The starting design was a 112-residue nanobody set against a Streptomyces nucleotide-binding protein, annotated as truncated by insertion of ISSav4C. Residues are numbered sequentially along each chain, not by an antibody scheme.

Target sequence: MLKEIATRFRTREVRSGQVLFEAGQPVTEAYVIAHGRFTRYTAGKYGEEETIGVVTDGDQMGDEAIGQSDPLWLSSVRAETAGVVLVLPWDVVTEFTERVPSLAAHLVGLR

Starting nanobody: EVQLVESGGGLVQAGGSLRLSCVASGITDGLLVAAWYRQPPGNERDWVATIDVEKVVYADSVKGRFTVSRDNAKNTLYLQMNSLEPEDTATYYCWDILRNIWGQGTLVTVSS

Predicted starting complex, target first:
Amino acid sequence: MLKEIATRFRTREVRSGQVLFEAGQPVTEAYVIAHGRFTRYTAGKYGEEETIGVVTDGDQMGDEAIGQSDPLWLSSVRAETAGVVLVLPWDVVTEFTERVPSLAAHLVGLR
Amino acid sequence: EVQLVESGGGLVQAGGSLRLSCVASGITDGLLVAAWYRQPPGNERDWVATIDVEKVVYADSVKGRFTVSRDNAKNTLYLQMNSLEPEDTATYYCWDILRNIWGQGTLVTVSS
Repeated sequence: MLKEIATRFRTREVRSGQVLFEAGQPVTEAYVIAHGRFTRYTAGKYGEEETIGVVTDGDQMGDEAIGQSDPLWLSSVRAETAGVVLVLPWDVVTEFTERVPSLAAHLVGLR
Repeated sequence: EVQLVESGGGLVQAGGSLRLSCVASGITDGLLVAAWYRQPPGNERDWVATIDVEKVVYADSVKGRFTVSRDNAKNTLYLQMNSLEPEDTATYYCWDILRNIWGQGTLVTVSS
């Protein structure tokens, strides 16, 4: 089972300054950070960036959307360094969580 | 039940070569999504390379000198290190990314 999902991950290189996703966009992929430093942020009261936190090697994003209908990102993430992410298409996430409920619990607890 | 054990570390002269192994036990399907990291003495862990089923991506500092390969039949990940320099001195770790399991590490010391 884990072998089957492992073959669906794709490595994606990211450049410093690259935005992975923005708040309000549909969740179309889940991510695991293999390497890099990323800032999680939202829009502030006057349109400025408000930093929520930093995510780095071993952190994952998109698990909060598992089980939601048509989920949207609640925050934005931008690479602060060049890096590498592992990408899993959301239709694959949905497929495996429906087939294997214990896998859904595992994905939520990855980190 | 899954464990990763690195081996092959040791003392080597600058310009030399060394091959590290990371053997996974408790699995039958190989180390399909994995990475090598290193921790120089007194410093933070530093990314070396990441492997998935299609390709390997390397840190710039090791490109052209280090090669990652995998033998799924043996559940083993390899790191071939050539043209070693003193700054490559570190404890080298393998990481099964999806299982979030790290090995205990193997020490590589490169002397001038």

The nanobody lay across a helix and the neighbouring strands of the target. Along the helix, its CDR1 residues Asp29, Leu32 and Val33 covered target Lys3 and Ala6, Val53 of CDR2 met target Thr7, and Leu98 and Arg99 of CDR3 reached target Leu2, Ala6 and the adjoining Phe9. On the strands, binder Asp52 hydrogen-bonded to target Thr11, and binder Val33 and Ile97 shared target Leu86. From the framework, Tyr37 hydrogen-bonded to target Asp57 and the backbone of target Ala34, while Trp47 rested against target His35 and Val84. All structures and binding changes described here were computed, and none was measured.

In trial 1, the L32I/V33L variant was predicted to be a stronger binder than the starting design. In CDR1, Ile32 kept the contact with target Ala6 and exchanged Lys3 for Thr7. The longer Leu33 retained target Ala6 and Leu86 and also reached Phe9, while binder Val57 gained target Val84. Fuller coverage of the nonpolar patch between helix and strand is a plausible cause, although neither edit was tested alone. The variant became the reference, the best design so far and the basis for subsequent edits.

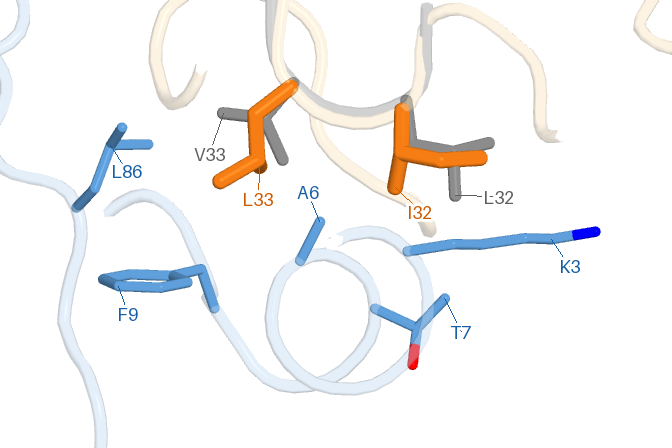
The L32I/V33L edits beside target Lys3, Ala6, Thr7, Phe9 and Leu86, with old side chains gray, new ones orange and target residues blue. Each close-up shows one of several predicted models, with close polar atoms joined by dashes; the text follows the consensus of the predictions, so the two can differ.

When E54D was introduced into the reference in trial 2, modelled binding was essentially unchanged. Glu54 of CDR2 had lain against target Arg10 and formed a salt bridge with it. The shorter aspartate gave up the packing but preserved the charge pair, which may have been the part that mattered. The edit was not kept.

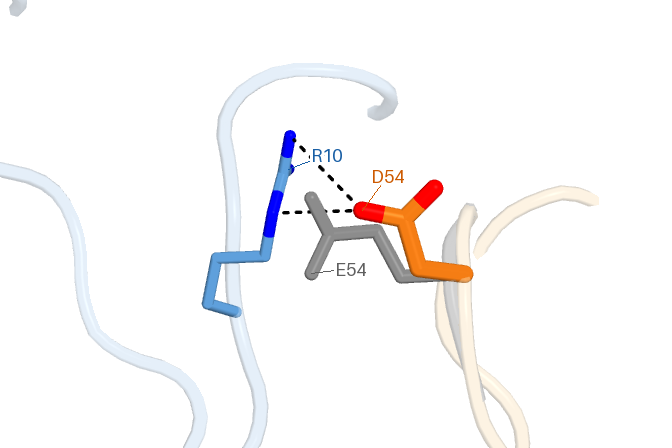
The E54D edit beside target Arg10.

Trial 3 made V53Y/R99Y, which left the predicted interaction much as it was. Binder Tyr53 met target Thr7 as valine had, and Tyr99 took over arginine's contact with target Leu2. The rings found no new partners on the helix, so their extra surface apparently went unused. The reference stood.

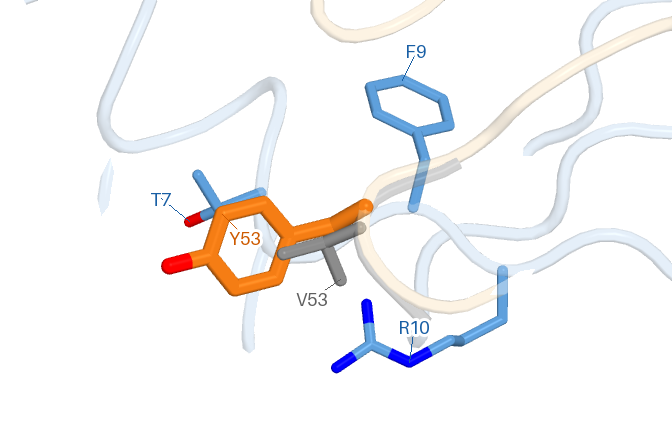
The V53Y edit with target Thr7, Phe9 and Arg10.

Introducing D52S in trial 4 raised the computed affinity. Binder Asp52 had pressed against target Thr11 and hydrogen-bonded to both its side chain and its backbone, whereas serine kept only the side-chain bond. Elsewhere, however, binder Glu54 gained a hydrogen bond to the Thr11 backbone, Lys55 a salt bridge to target Glu13, and Asp29 a hydrogen bond to the backbone of target Lys3. A small, neutral hydroxyl group may have let the rest of CDR2 settle more favorably along the strand. The edit was carried forward.

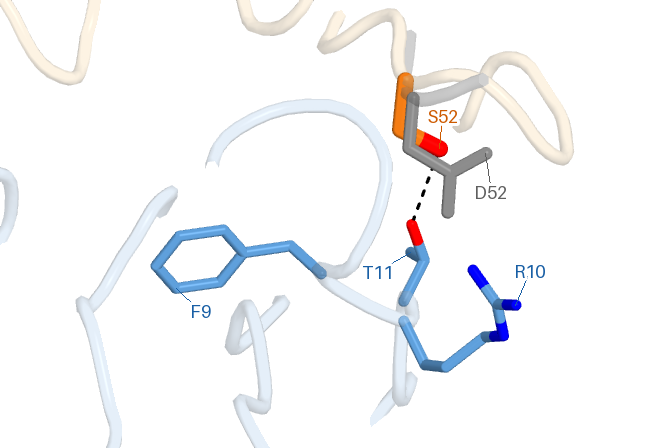
The D52S edit with target Phe9, Arg10 and Thr11.

For L33F/R99K in trial 5, the computed outcome was strongly negative for binding. Binder Phe33 had the same target partners as leucine (Ala6, Phe9 and Leu86), while Lys99 only grazed target Leu2. Binder Ile32 and Thr50 parted from target Thr7 and Ala34, Ser52 gained packing against target Thr11, and Asp29 traded its backbone bond at target Lys3 for a salt bridge. The ring may have been too bulky for a site that leucine already filled, but its effect was not separated from that of the lysine. Both edits were dropped.

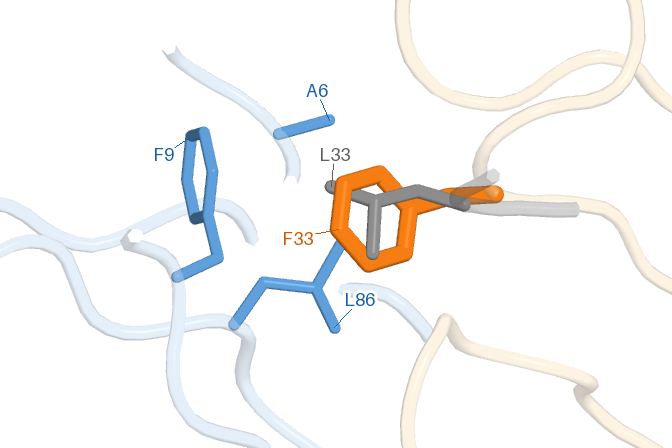
The L33F edit with target Ala6, Phe9 and Leu86.

In trial 6, the V53I/R99S variant had about the same predicted affinity as the reference. Binder Ile53 stayed against target Thr7. Ser99 left target Leu2 and merely brushed His106 and Leu110. The backbone of binder Leu98 gained a hydrogen bond to target His106, while Asp29 lost its bond to target Lys3. These small changes may have cancelled, and neither edit was retained.

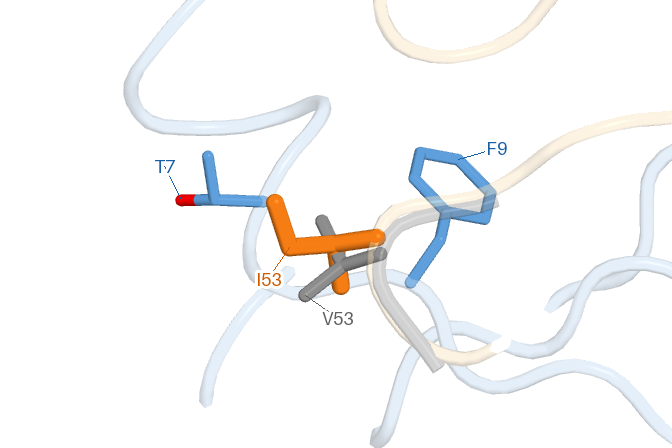
The V53I edit near target Thr7 and Phe9.

The A34Y variant of trial 7, set against the reference, was a weaker binder in the model. Neither alanine nor tyrosine at this CDR1 position made steady contact with the target, so the contacts do not explain the loss. The large ring might have disturbed the nanobody's own packing. Alanine stayed.

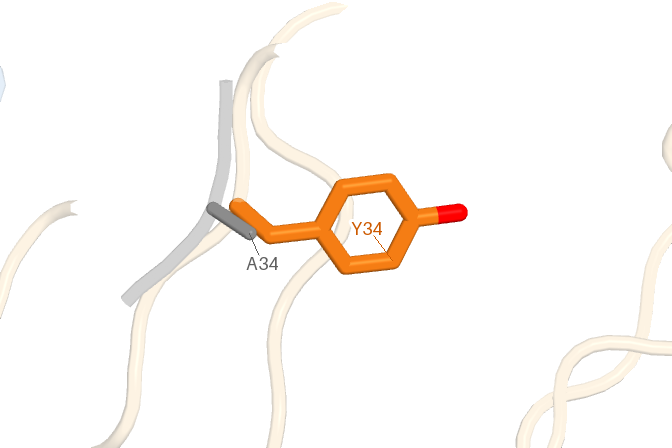
The A34Y edit in the binder, with no target residue close enough to be drawn.

When L98Y was introduced in trial 8, predicted binding weakened. Leu98 of CDR3 had rested against target Ala6 and Phe9. Tyrosine kept both and extended to Leu2 and Ile5 on the target helix, but binder Arg99 lost its own contact with Leu2. The wider footprint brought no benefit, perhaps because a rigid ring fitted this surface less well than a branched aliphatic chain. Leucine remained in the reference.

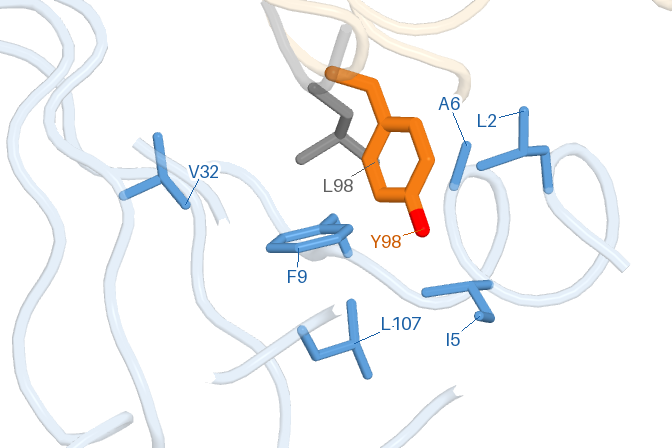
The L98Y edit among target Leu2, Ile5, Ala6, Phe9, Val32 and Leu107.

Trial 9 made I32D/V57H, which weakened the modelled interaction. Binder Asp32 formed a salt bridge with target Lys3 in place of isoleucine's packing against Ala6 and Thr7. Binder His57 kept valine's contacts with target Glu13 and Val84, reached Thr11, and hydrogen-bonded to Thr11 and Glu13. Meanwhile binder Ser52 lost its bond to Thr11, Lys55 lost its packing there, and Asp29 rearranged its bond to Lys3. Either the lost nonpolar cover on the helix or competition for Thr11 could have outweighed the new polar contacts. The pair was discarded.

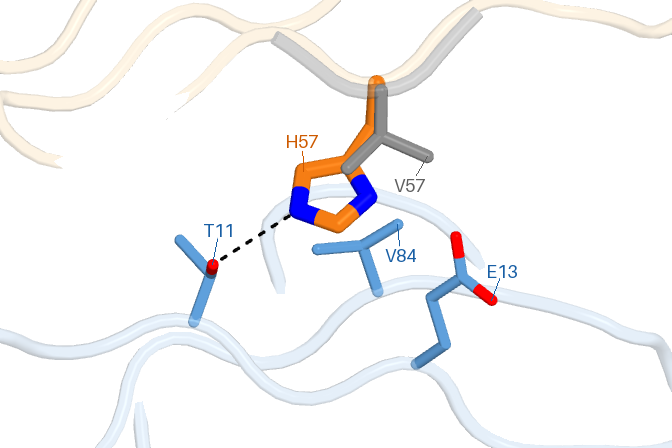
The V57H edit with target Thr11, Glu13 and Val84.

Introducing S52I in trial 10 sharply lowered the predicted affinity. Isoleucine lay against target Thr11 and Leu86 but could not replace serine's hydrogen bond to Thr11. Binder Asp29 lost its bond to target Lys3, and binder Ile32 and Thr50 lost target Thr7 and Ala34, although Tyr37 gained packing against target Asp57. The likely lesson is that a larger, wholly nonpolar side chain is costly beside the Thr11 hydroxyl. The reference kept serine.

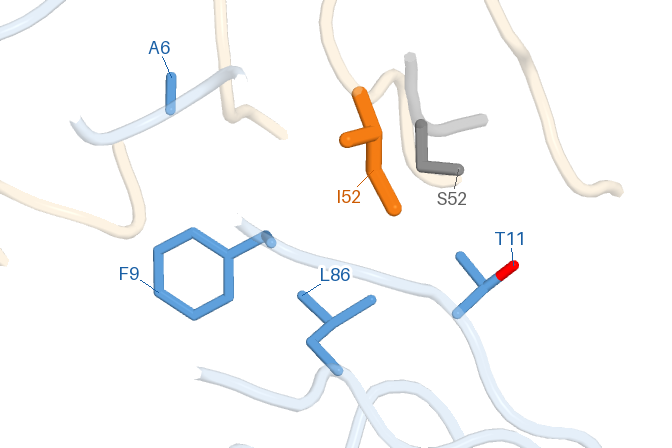
The S52I edit with target Ala6, Phe9, Thr11 and Leu86.

For V53S in trial 11, the computed outcome was flat. Binder Val53 had leaned on target Thr7, whereas serine only skimmed Thr7 and Phe9. Since trimming the side chain cost so little, this contact at the end of the helix probably contributed little. The edit was not carried forward.

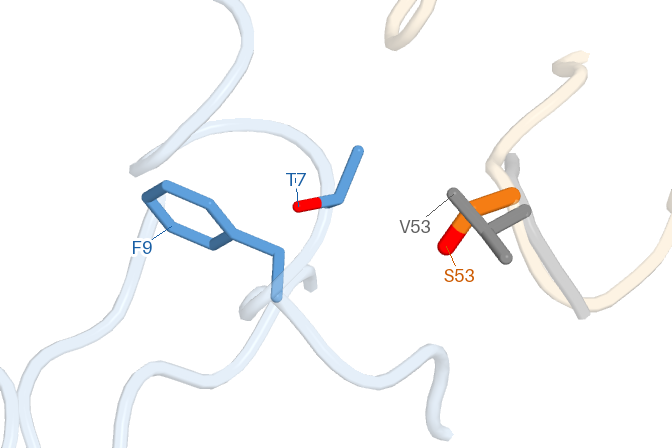
The V53S edit near target Thr7 and Phe9.

In trial 12, the expected affinity of V53I/E54D was level with that of the reference. Binder Ile53 again met target Thr7. Asp54 lost the salt bridge to target Arg10 but still lay against it, kept the bond to the Thr11 backbone and added one to its side chain. Binder Asp29 lost its bond to target Lys3. One polar contact on the strand may have compensated for another, and the reference was unchanged.

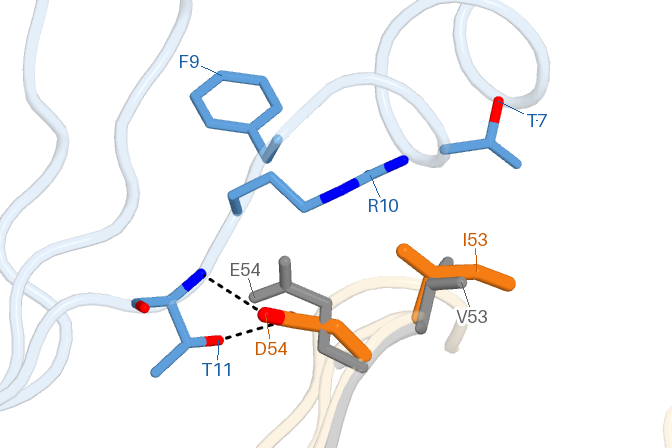
The V53I/E54D edits with target Thr7, Phe9, Arg10 and Thr11.

The D29Q/L98F variant of trial 13 was predicted to be a weaker binder than the reference. Binder Gln29 stayed against target Lys3 without aspartate's hydrogen bond to its backbone. Phe98 kept target Phe9, left Ala6 and spread to Leu2, Ile5 and His106, while binder Arg99 lost Leu2. The resemblance to L98Y suggests that the ring was again unfavorable, though a cost from Gln29 cannot be excluded. Neither edit was kept.

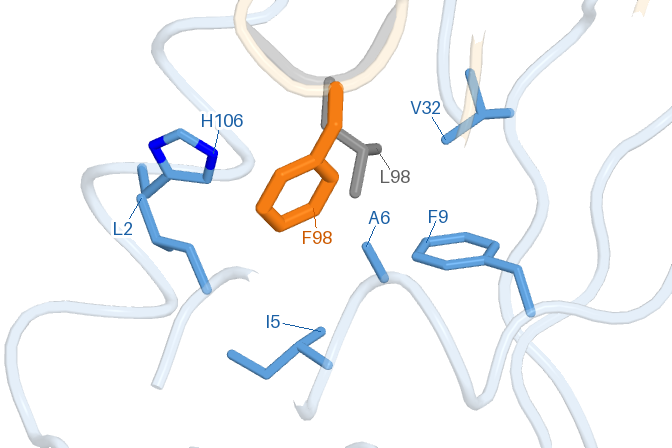
The L98F edit among target Leu2, Ile5, Ala6, Phe9, Val32 and His106.

When I97L was introduced in trial 14, computed binding hardly moved. The CDR3 leucine retained isoleucine's contact with target Leu86 and added target Val32 and Ala34, while binder Asp29 lost its bond to target Lys3. This nonpolar strand surface seemed to accept either isomer, and isoleucine remained.

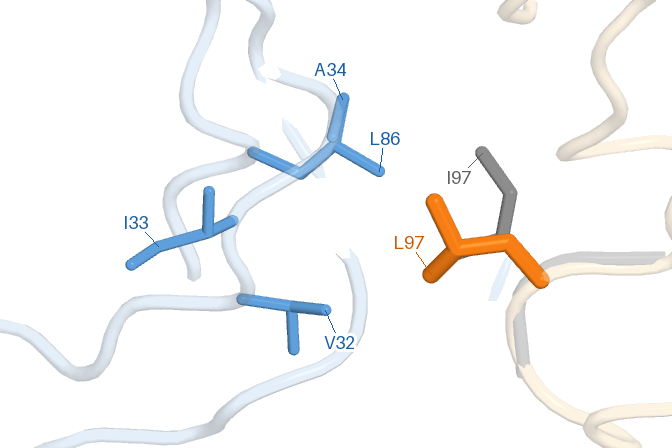
The I97L edit with target Val32, Ile33, Ala34 and Leu86.

Trial 15 made S52T/N100Q, which strengthened the predicted interaction. Binder Thr52 preserved the hydrogen bond to target Thr11 and added packing against it. In CDR3, Asn100 had had no steady partner, but the longer glutamine reached Gly58 in a target loop, lying against it and bonding to its backbone. Either edit or both could account for the gain. Binder Ile32 and Thr50 lost target Thr7 and Ala34, just as in trials 5 and 10, so those losses alone are unlikely to explain the earlier setbacks. Both edits entered the reference.

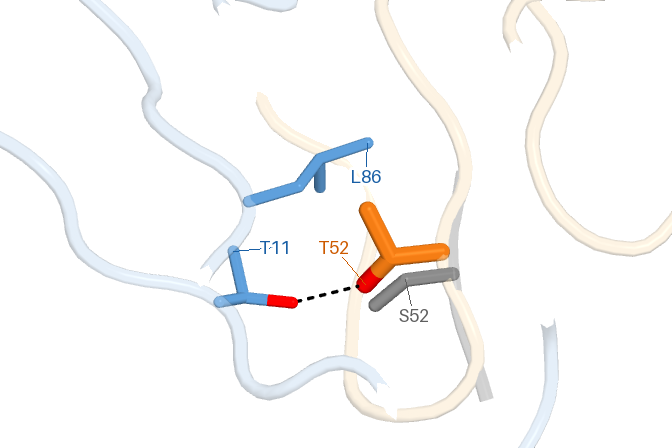
The S52T edit with target Thr11 and Leu86.

Introducing K55H/Q100L in trial 16 lowered the modelled affinity. Binder His55 still touched target Thr11 but lacked lysine's salt bridge to Glu13. Leu100 still touched target Gly58 but had no amide to bond to its backbone. Each edit thus kept the packing and removed a polar interaction, suggesting that at least one of those interactions mattered. The pair was dropped.

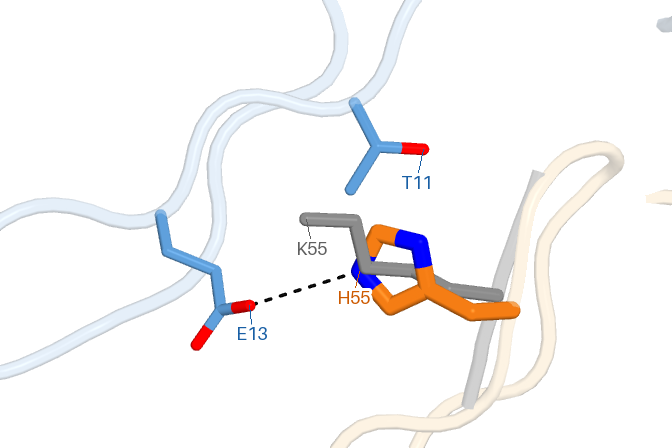
The K55H edit with target Thr11 and Glu13.

For D29E/V53I in trial 17, the computed outcome was neutral for binding. Binder Glu29 remained against target Lys3 without the hydrogen bond to its backbone, and Ile53 made only glancing contact with target Thr7, Phe9 and Arg10. Neither that bond nor valine's firmer contact with Thr7 appeared essential. The reference stood.

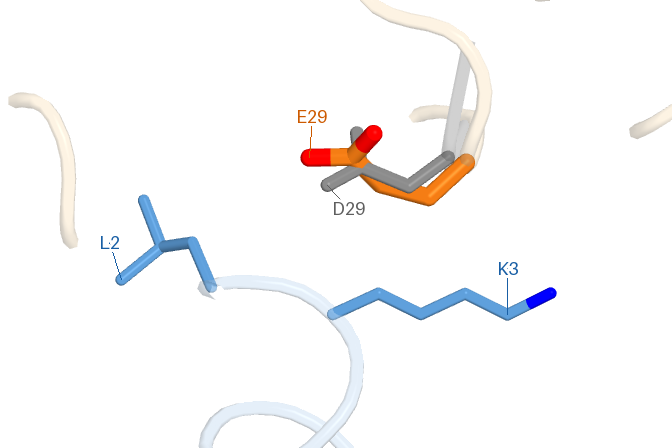
The D29E edit beside target Leu2 and Lys3.

In trial 18, the predicted affinity of W95H/R99N was about the same as that of the reference. Trp95 of CDR3 had covered target Asp57 and Gly58, whereas histidine found no lasting partner, and Asn99 scarcely reached target Leu2. Binder Gln100 lost its packing against Gly58 but kept the hydrogen bond. New contacts from binder Ile32 to target Lys3 and from binder Thr50 to target Ala34 may have offset these losses. The edits were not retained.

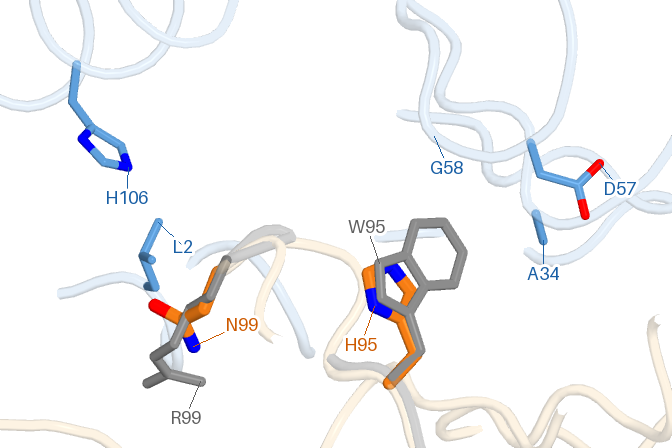
The W95H/R99N edits with target Leu2, Ala34, Asp57, Gly58 and His106.

The best design overall was the one from trial 15, which differed from the start by L32I/V33L/D52T/N100Q. It was predicted to bind far better than the starting nanobody, and its interface was modelled with confidence.

Final nanobody: EVQLVESGGGLVQAGGSLRLSCVASGITDGLILAAWYRQPPGNERDWVATITVEKVVYADSVKGRFTVSRDNAKNTLYLQMNSLEPEDTATYYCWDILRQIWGQGTLVTVSS

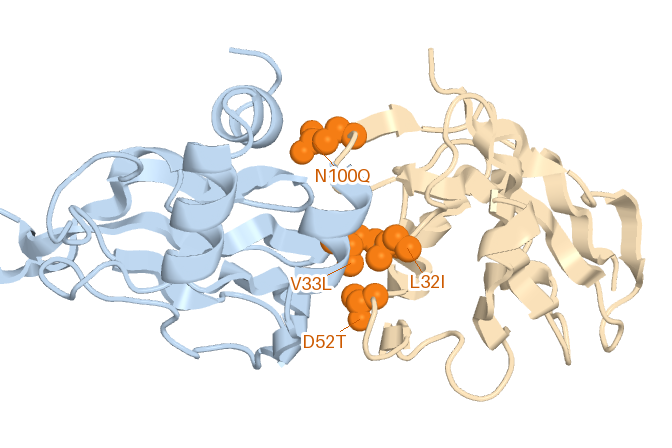
The whole final complex, with the target pale blue, the binder pale orange and the side chains changed by L32I/V33L/D52T/N100Q as orange spheres.

Taken together, the predictions favor medium-sized aliphatic side chains over the target's Ala6, Phe9 and Leu86: isoleucine at binder position 32, leucine at 33 and 98, and either at 97. Along the target strand from Arg10 to Glu13, they favor polar partners, with serine or threonine at binder position 52, an acidic residue at 54 and lysine at 55. Glutamine at binder position 100 suits the backbone of target Gly58, although the evidence for positions 32, 33, 55 and 100 came only from paired edits. The framework's Tyr37 and Trp47 remained in the interface but were never varied, while binder positions 53 and 99 accepted varied side chains with little predicted effect.

The predictions argue against aromatic rings at binder positions 34 and 98, and probably at 33, and against a bulky nonpolar residue at 52. They also caution against gaining new polar contacts at the expense of the packing on the target helix or the established hydrogen bond to target Thr11.